# A nanobody against a carboxymuconolactone decarboxylase-like protein

A phenylalanine on a helix is the only aromatic residue in this site, which runs from that helix into a loop with adjacent glycines. The target is a carboxymuconolactone decarboxylase-like domain-containing protein from Alphaproteobacteria, and the binder is a nanobody (VHH).

Target sequence: MTKDQTTKKAFETAAKLFGGDMPKTGAPKIFGEASFAHIYGEIWPRAGLDLKTRSLITVAALVATNKPEELAIHLKGALNMGWTQDQLAELMLHLSYYAGFPSGIEGAKVLADICRDGG

Starting nanobody: QVQLVESGGGLVQPGGSLRLSCAASGFTYRIDHMYWVRQAPGKGPEWLSHMNLRKGTIKYTDSVKGRFTISRDNAKNTLYLQMNSLKPDDTAVYYCVALIKEDGGEVYWGQGTQVTVSS

The predicted pose of the binder on its target:
Amino acid sequence: MTKDQTTKKAFETAAKLFGGDMPKTGAPKIFGEASFAHIYGEIWPRAGLDLKTRSLITVAALVATNKPEELAIHLKGALNMGWTQDQLAELMLHLSYYAGFPSGIEGAKVLADICRDGG
Amino acid sequence: QVQLVESGGGLVQPGGSLRLSCAASGFTYRIDHMYWVRQAPGKGPEWLSHMNLRKGTIKYTDSVKGRFTISRDNAKNTLYLQMNSLKPDDTAVYYCVALIKEDGGEVYWGQGTQVTVSS
């Protein structure tokens, strides 16, 4: 796949995952371009796990590693992929037992905030 | 057959305006999201604006906010991008992109229209 084909695929994948909530990057430009094309153009489209499953796994990792800005982006993606607010809240409770209650509670707070704002 | 056809590109001086059109035809399913994406020479694609056709919500990337306006004529099934206060940095090929969730999340691209902003 050419560089242009990979980048086009990355936009297609991100559009499917996020809809209109496409992430804005605050990272240096070089990280944004390099990581976007590879992760969304080559990794996310792999058939071994579907988009909805990959989305939930990504949310779990971001809760466990305490990345609330990226978590907000991917929670919007998970909702767009069809995970319900109740299912994502259940995930936060589950993760509290493996990643610690402060992480799970913070994840639940981020979920509540985005569901209140995006309604 | 499904088609997106962009038009309205051309050569314009800095500070000028152009209105791009995207005519959509041949769709069996309702379009869920429409986007304008541009690709400048030597750079990766950049999404510019998004319309959620079910909710009617509109979003813009920061670099075009306040200068570009997306709109739609439902009767003609046509998406528009009004571009004002054009800068040399806006020189690019502009693509119309459609996402349809109902047919498995298929993404359709137009052929692109060239916009050149130069003295």
């Amino acid at each position: 796949m050419t560089k242009d084909q990979t980048t086009k695929k990355a936009f297609e994948t991100a559009a499917k995952l996020f809809g209109g909530d496409m992430p804005k990057t605050g990272a240096p430009k070089i990280f944004g371009e390099a990581s976007f094309a590879h992760i969304y153009g080559e990794i996310w489209p792999r058939a071994g796990l579907d988009l909805k499953t990959r989305s939930l796994i990504t949310v779990a990792a971001l809760v466990a590693t305490n990345k609330p800005e990226e978590l907000a982006i991917h929670l919007k993606g998970a909702l767009n992929m069809g995970w319900t607010q109740d299912q994502l809240a259940e995930l936060m409770l589950h993760l509290s037992y493996y990643a610690g209650f402060p992480s799970g509670i913070e994840g639940a707070k981020v979920l509540a905030d985005i569901c209140r704002d995006g309604g | 057959q499904v088609q997106l056809v962009e038009s309205g590109g051309g050569l314009v001086q800095p500070g000028g305006s152009l209105r791009l059109s995207c005519a959509a035809s041949g769709f069996t399913y309702r379009i869920d999201h429409m986007y304008w994406v541009r690709q400048a020479p030597g750079k990766g694609p950049e999404w510019l604006s998004h319309m959620n056709l079910r909710k009617g919500t509109i979003k813009y990337t920061d670099s075009v906010k306040g200068r570009f306006t997306i709109s739609r004529d439902n009767a003609k099934n046509t998406l528009y991008l009004q571009m004002n206060s054009l800068k040399p940095d806006d020189t690019a090929v502009y693509y119309c992109v459609a996402l349809i969730k109902e047919d498995g999340g298929e993404v359709y691209w137009g052929q692109g229209t060239q916009v050149t902003v130069s003295s």

All structures and effects on binding were computed, not measured. Numbering is sequential along each chain rather than by an antibody scheme.

At the start, binder framework residues W47 and W109 lay against target F11. CDR1 and CDR2 faced the target loop at G19, G20 and D21, while CDR3 reached target E12, K16 and N80.

## Variant 1

Y35H/L99K/G105E was predicted to reduce affinity sharply relative to the starting design. Binder Y35 had touched target A15 and hydrogen-bonded to the G19 backbone, while binder L99 had rested against target K16. No reliable binding pose emerged. Lysine beside lysine may have been repulsive, but no replacement was tested alone.

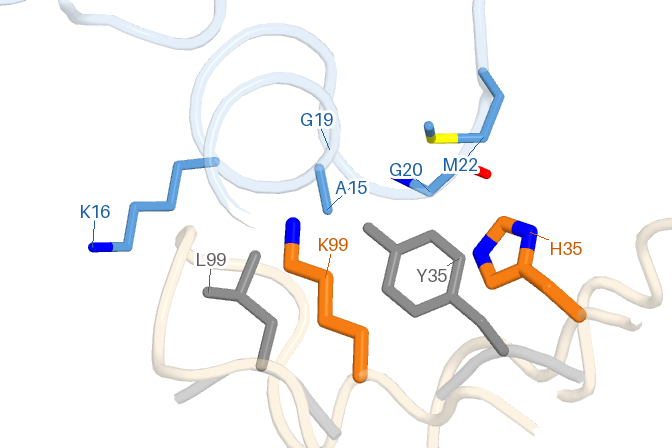
Y35H/L99K near target A15, K16 and G19, with old side chains gray, new ones orange and target residues blue. Dashes in these pictures mark polar contacts in a single prediction; the text follows the consensus of the predictions, so the two can differ.

## Variant 2

With H33F/Y35L/K59I, predicted affinity fell steeply. These hydrophobic replacements removed the hydroxyl of binder Y35 and the charge that paired binder K59 with target D21. The binder could not be placed with confidence, so the cause remained unclear.

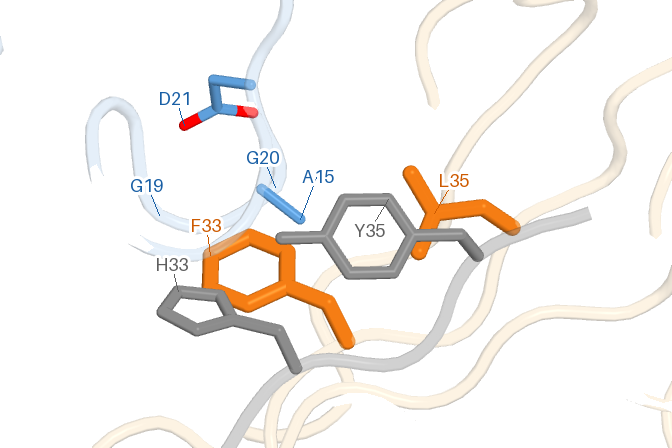
H33F/Y35L beside target A15, G19, G20 and D21.

## Variant 3

The H33N/Y35R/V107R variant was modelled as a far worse binder than the start. Binder H33 and Y35 had covered target G19, and binder V107 had lain against target E12 and K16. The new pose was uncertain; long, charged arginines may have suited these close contacts poorly.

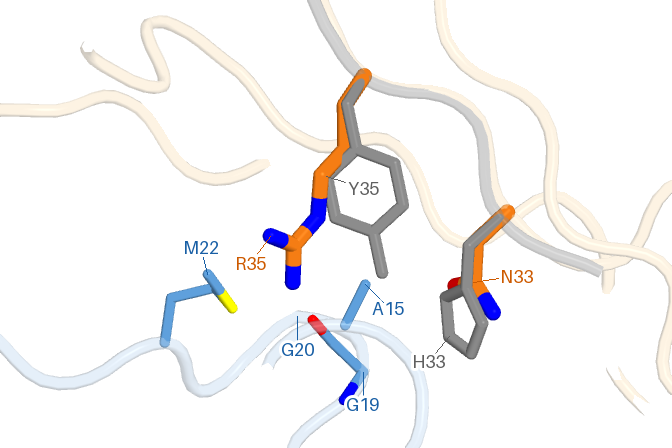
H33N/Y35R laid onto the earlier pose, with target A15, G19, G20 and M22.

## Variant 4

H33K/Y35S/H50T was predicted to weaken binding greatly. Each replacement removed a ring that had rested on target G19 or G20, and no dependable pose remained. Glycine leaves its backbone exposed, so losing the rings together plausibly left that surface poorly covered.

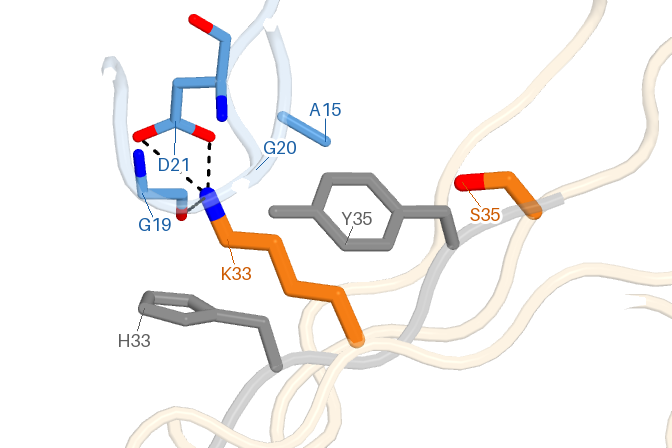
H33K/Y35S near target A15, G19, G20 and D21.

## Variant 5

I58A/E102K/D103N modified CDR2 and CDR3, and predicted affinity rose. None of these positions steadily touched the target before or after, although binder K59 gained a hydrogen bond to the target G20 backbone. The benefit was presumably indirect. All three replacements were carried forward.

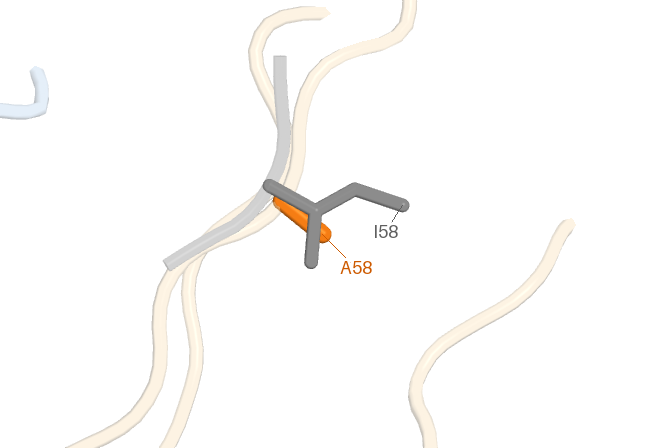
I58A, with no target residue close enough to be drawn.

## Variant 6

Y35E/L99P/V107L gave a far worse predicted binder than the best design so far. Binder Y35 had touched target F11 and A15, while binder L99 and V107 had met target K16. No convincing pose formed. Glutamate on a nonpolar patch, or proline distorting the CDR3 backbone, could have been responsible.

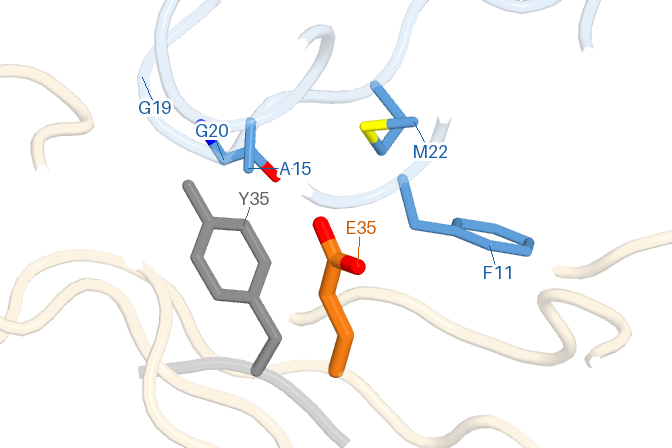
Y35E with target F11, A15, G19 and M22.

## Variant 7

V97A/K101T was predicted to reduce affinity. The shorter binder A97 only grazed target F11, where valine had packed, and binder T101 lacked the lysine's hydrogen bond to target N80. Binder K59 also lost its bond to target G20. Either shortened side chain could have contributed.

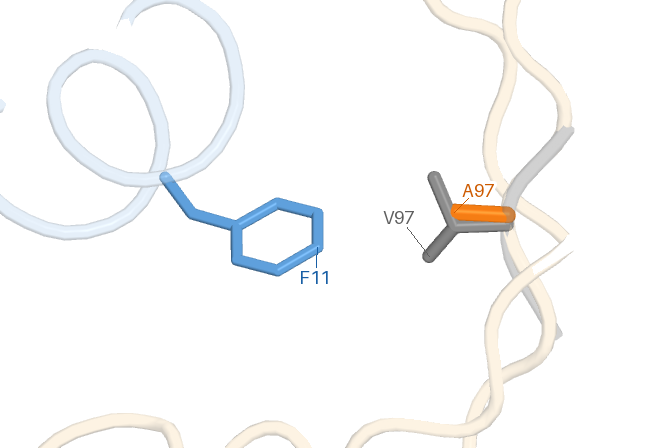
V97A beside target F11.

## Variant 8

After Y35R/K59R/K101E, computed affinity dropped sharply. Arginine kept the positive charge with which binder K59 had engaged target D21, but position 35 acquired a charge beside target F11 and A15, and position 101 reversed its charge near target N80. Without a trustworthy pose, the new contacts could not be read.

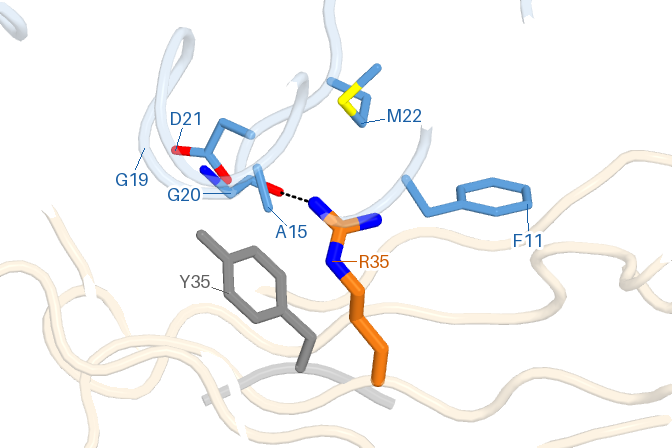
Y35R near target F11, A15, G19 and M22.

## Variant 9

The H33L/H50T/K59Y variant was modelled as a better binder than the best design so far. Binder L33 covered target G20 as well as G19, and binder T50 kept contact with G20 while hydrogen-bonding to its backbone. Binder Y59 traded the lysine's hydrogen bond and salt bridge for packing against target G20 and D21. Binder Y35 also reached target M22.

A close fit around the loop apparently outweighed the lost charge pair. The replacements were kept together.

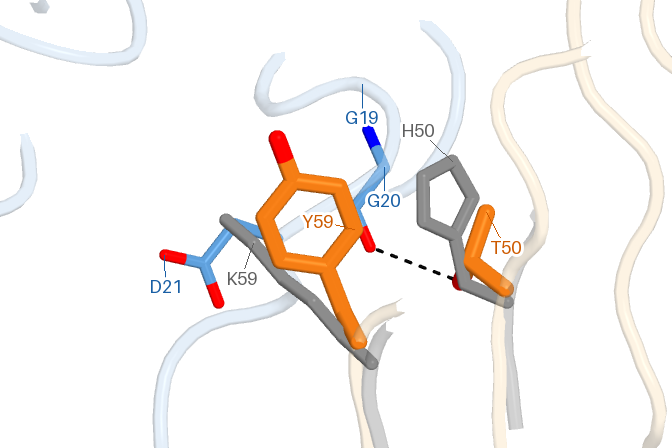
H50T/K59Y against target G19, G20 and D21.

## Variant 10

V97M/L99D/G105S was predicted to lower affinity greatly. Binder M97 met target E12 instead of F11, and binder D99 scarcely reached target K16, which binder S105 now touched. Despite some new contacts elsewhere, binder Y35 lost its packing with target F11 and its bond to G19. Poorer coverage of the phenylalanine may have contributed.

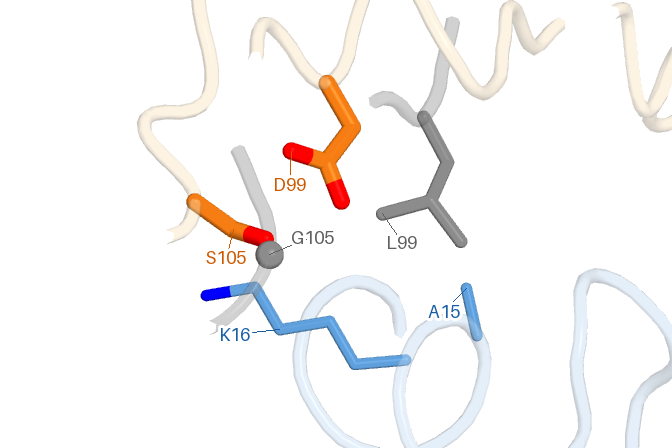
L99D/G105S near target A15 and K16.

## Variant 11

With L33R/L99K/G105I, expected affinity fell a long way. The leucines that had covered the target glycines and K16 both became positively charged, and the binder found no reliable placement. Repulsion from target K16 was again possible, as was a loss of CDR3 flexibility without G105.

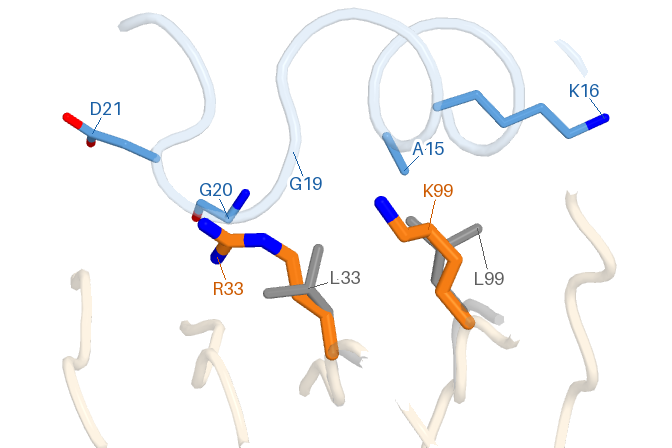
L33R/L99K laid onto the earlier pose, with target K16, G19 and G20.

## Variant 12

L33K/G105L/V107L made a much worse predicted binder. The pose shifted: binder K33 hydrogen-bonded to the target G19 backbone, binder L105 pressed on target K16 and G19, and binder L107 retained only target E12. Binder Y35 left target F11 and A15, and its hydrogen bond moved from G19 to G20. The new loop contacts seemingly came at the expense of the helix.

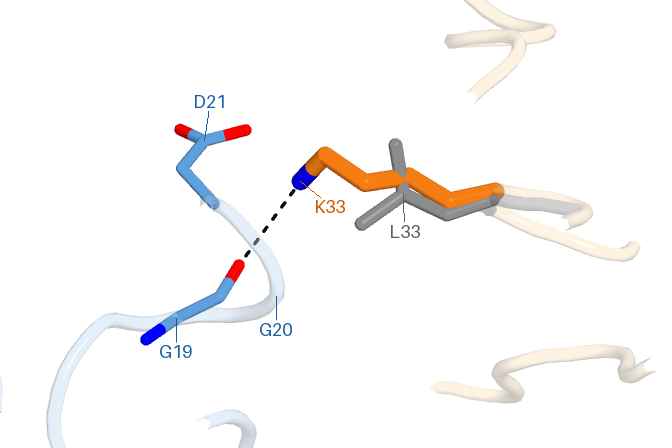
L33K near target G19, G20 and D21, with the old binder laid onto the new pose.

## Variant 13

Y35L/I100P was predicted to enhance affinity over the best design so far. Binder L35 kept only the contact with target A15, and position 100 had no steady contact before or after. Binder N52 now bonded to the target G19 backbone in place of the tyrosine, while binder L33 and P45 reached target A15 and D4, respectively. Binder V97, K101 and V107 lost their respective contacts with target F11, N80 and K16.

Y35L had also appeared in variant 2, so its effect probably depended on its neighbours, or the proline helped by shaping CDR3. Both replacements were carried forward.

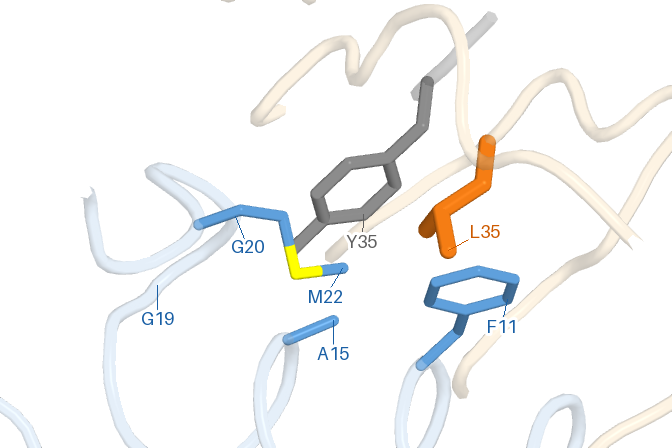
Y35L with target F11, A15, G19 and M22.

## Variant 14

L33H/L35Y/G104D restored two starting residues and added an aspartate, and predicted affinity fell steeply. In a shifted pose, binder H33 and Y35 hydrogen-bonded to the target loop but no longer touched target A15. Binder T50 and N52 lost their backbone bonds, and D104 made no steady contact. The original rings may no longer have fitted their altered surroundings.

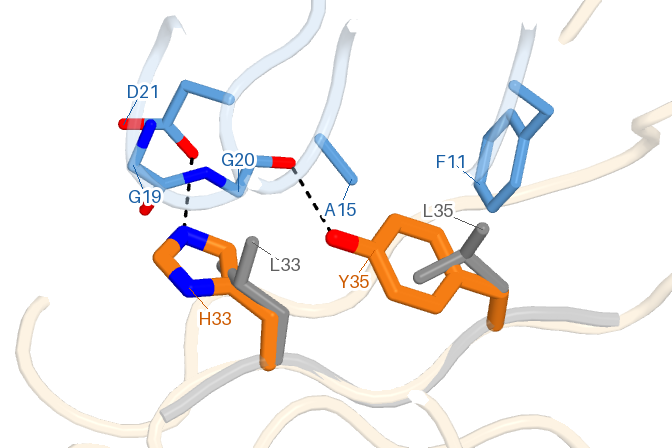
L33H/L35Y near target F11, A15, G19, G20 and D21, with the old binder laid onto the new pose.

## Variant 15

The R54K/L99D variant was predicted to bind about as well as the best design so far. Binder K54 lost the arginine's faint contact with target N80. Binder D99 gave up packing against target E12 and A15 but formed a salt bridge with K16, which it had not done in variant 10. Gain and loss may have cancelled, and the variant was not kept.

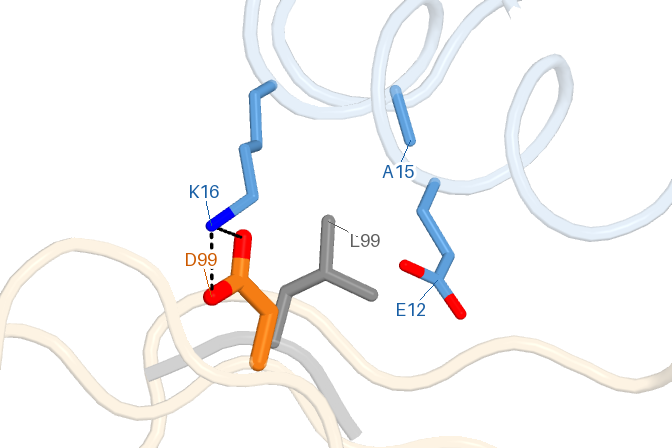
L99D beside target E12, A15 and K16.

## Variant 16

L35N/R54T/Y59Q was predicted to cut affinity severely. Binder N35 lost target A15, Q59 touched target D21 but not G20, and T54 made no lasting contact. Binder V37 also left target F11, and binder T50 lost its backbone bond. A salt bridge gained between binder D62 and target K24 apparently could not compensate.

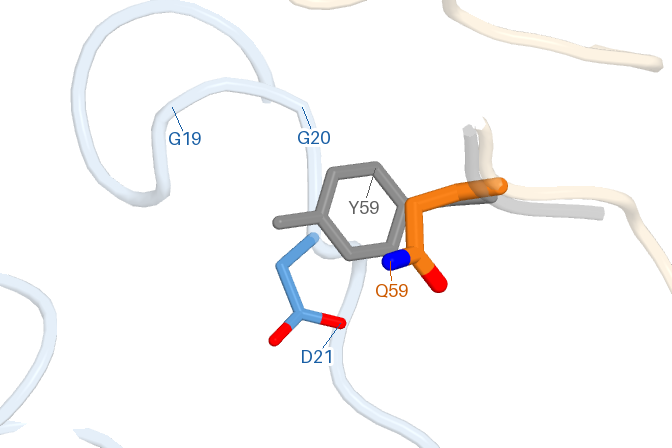
Y59Q near target G19, G20 and D21.

## Variant 17

With T50N/Y59W/V107I, computed affinity fell. Binder N50 preserved the threonine's contacts and I107 added target K16, but the larger W59 lay on target M22 instead of G20 and D21. Binder L35 and L99 lost target A15 and E12, respectively, suggesting that extra bulk disturbed the fit on the helix.

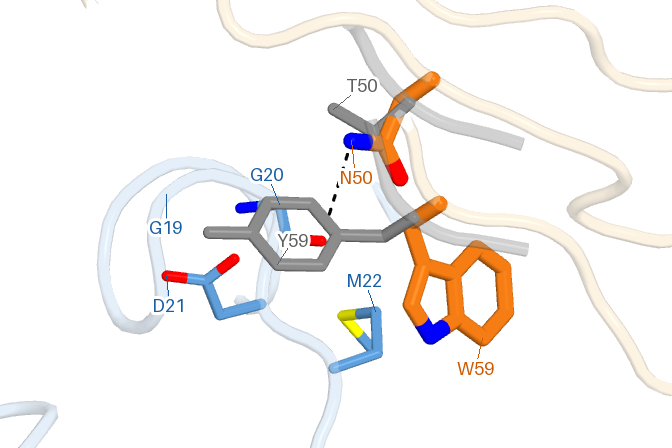
T50N/Y59W with target G19, G20, D21 and M22.

## Variant 18

T50R/L99R/V107T yielded a far poorer predicted binder. Binder T50 had fitted closely against target G20, L99 had spanned target E12, A15 and K16, and V107 had touched target E12. No credible pose remained. Arginine may have crowded the loop at position 50 or repelled target K16 at position 99.

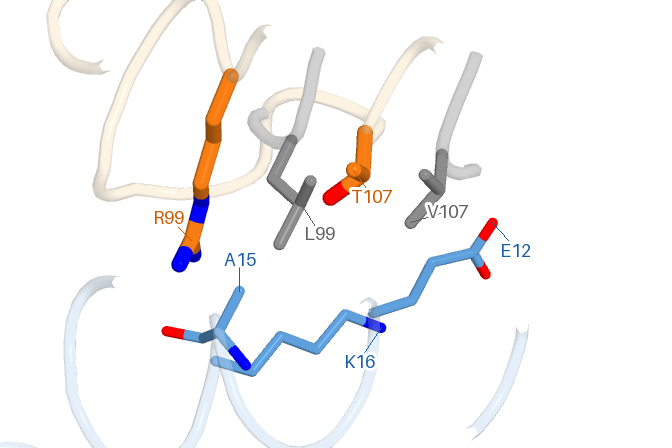
L99R/V107T near target E12, A15 and K16.

## The resulting design

Variant 13 was the best overall, predicted to bind far better than the start. It carried H33L/Y35L/H50T/I58A/K59Y/I100P/E102K/D103N.

Final sequence: QVQLVESGGGLVQPGGSLRLSCAASGFTYRIDLMLWVRQAPGKGPEWLSTMNLRKGTAYYTDSVKGRFTISRDNAKNTLYLQMNSLKPDDTAVYYCVALPKKNGGEVYWGQGTQVTVSS

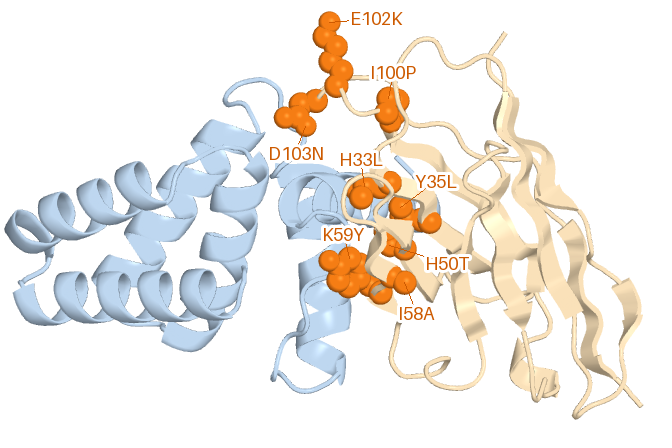
The final complex, with the target pale blue, the binder pale orange and side chains that differ from the start as orange spheres.

## What this target wants

On the target helix, the predictions favored nonpolar cover: binder V37 and W47 on target F11, binder L33 and L35 on target A15, and binder L99 and V107 near target E12. Binder Q39, P45 and W109 extended the interface along target D4 to E12. Aspartate at binder position 99 was tolerated when it paired with target K16.

On the target loop, they favored close packing and backbone hydrogen bonds: leucine at binder position 33, small polar T50 and N52 for the glycine backbones, and tyrosine at 59 over target G20 and D21. Binder A58, P100, K102 and N103 accompanied gains without steadily touching the target.

The predictions disfavored variants with charged or small polar residues at binder position 35, positive charge at 33 or 99, or added bulk at 50 and 105. Because replacements always came in groups, these preferences are inferences from combinations.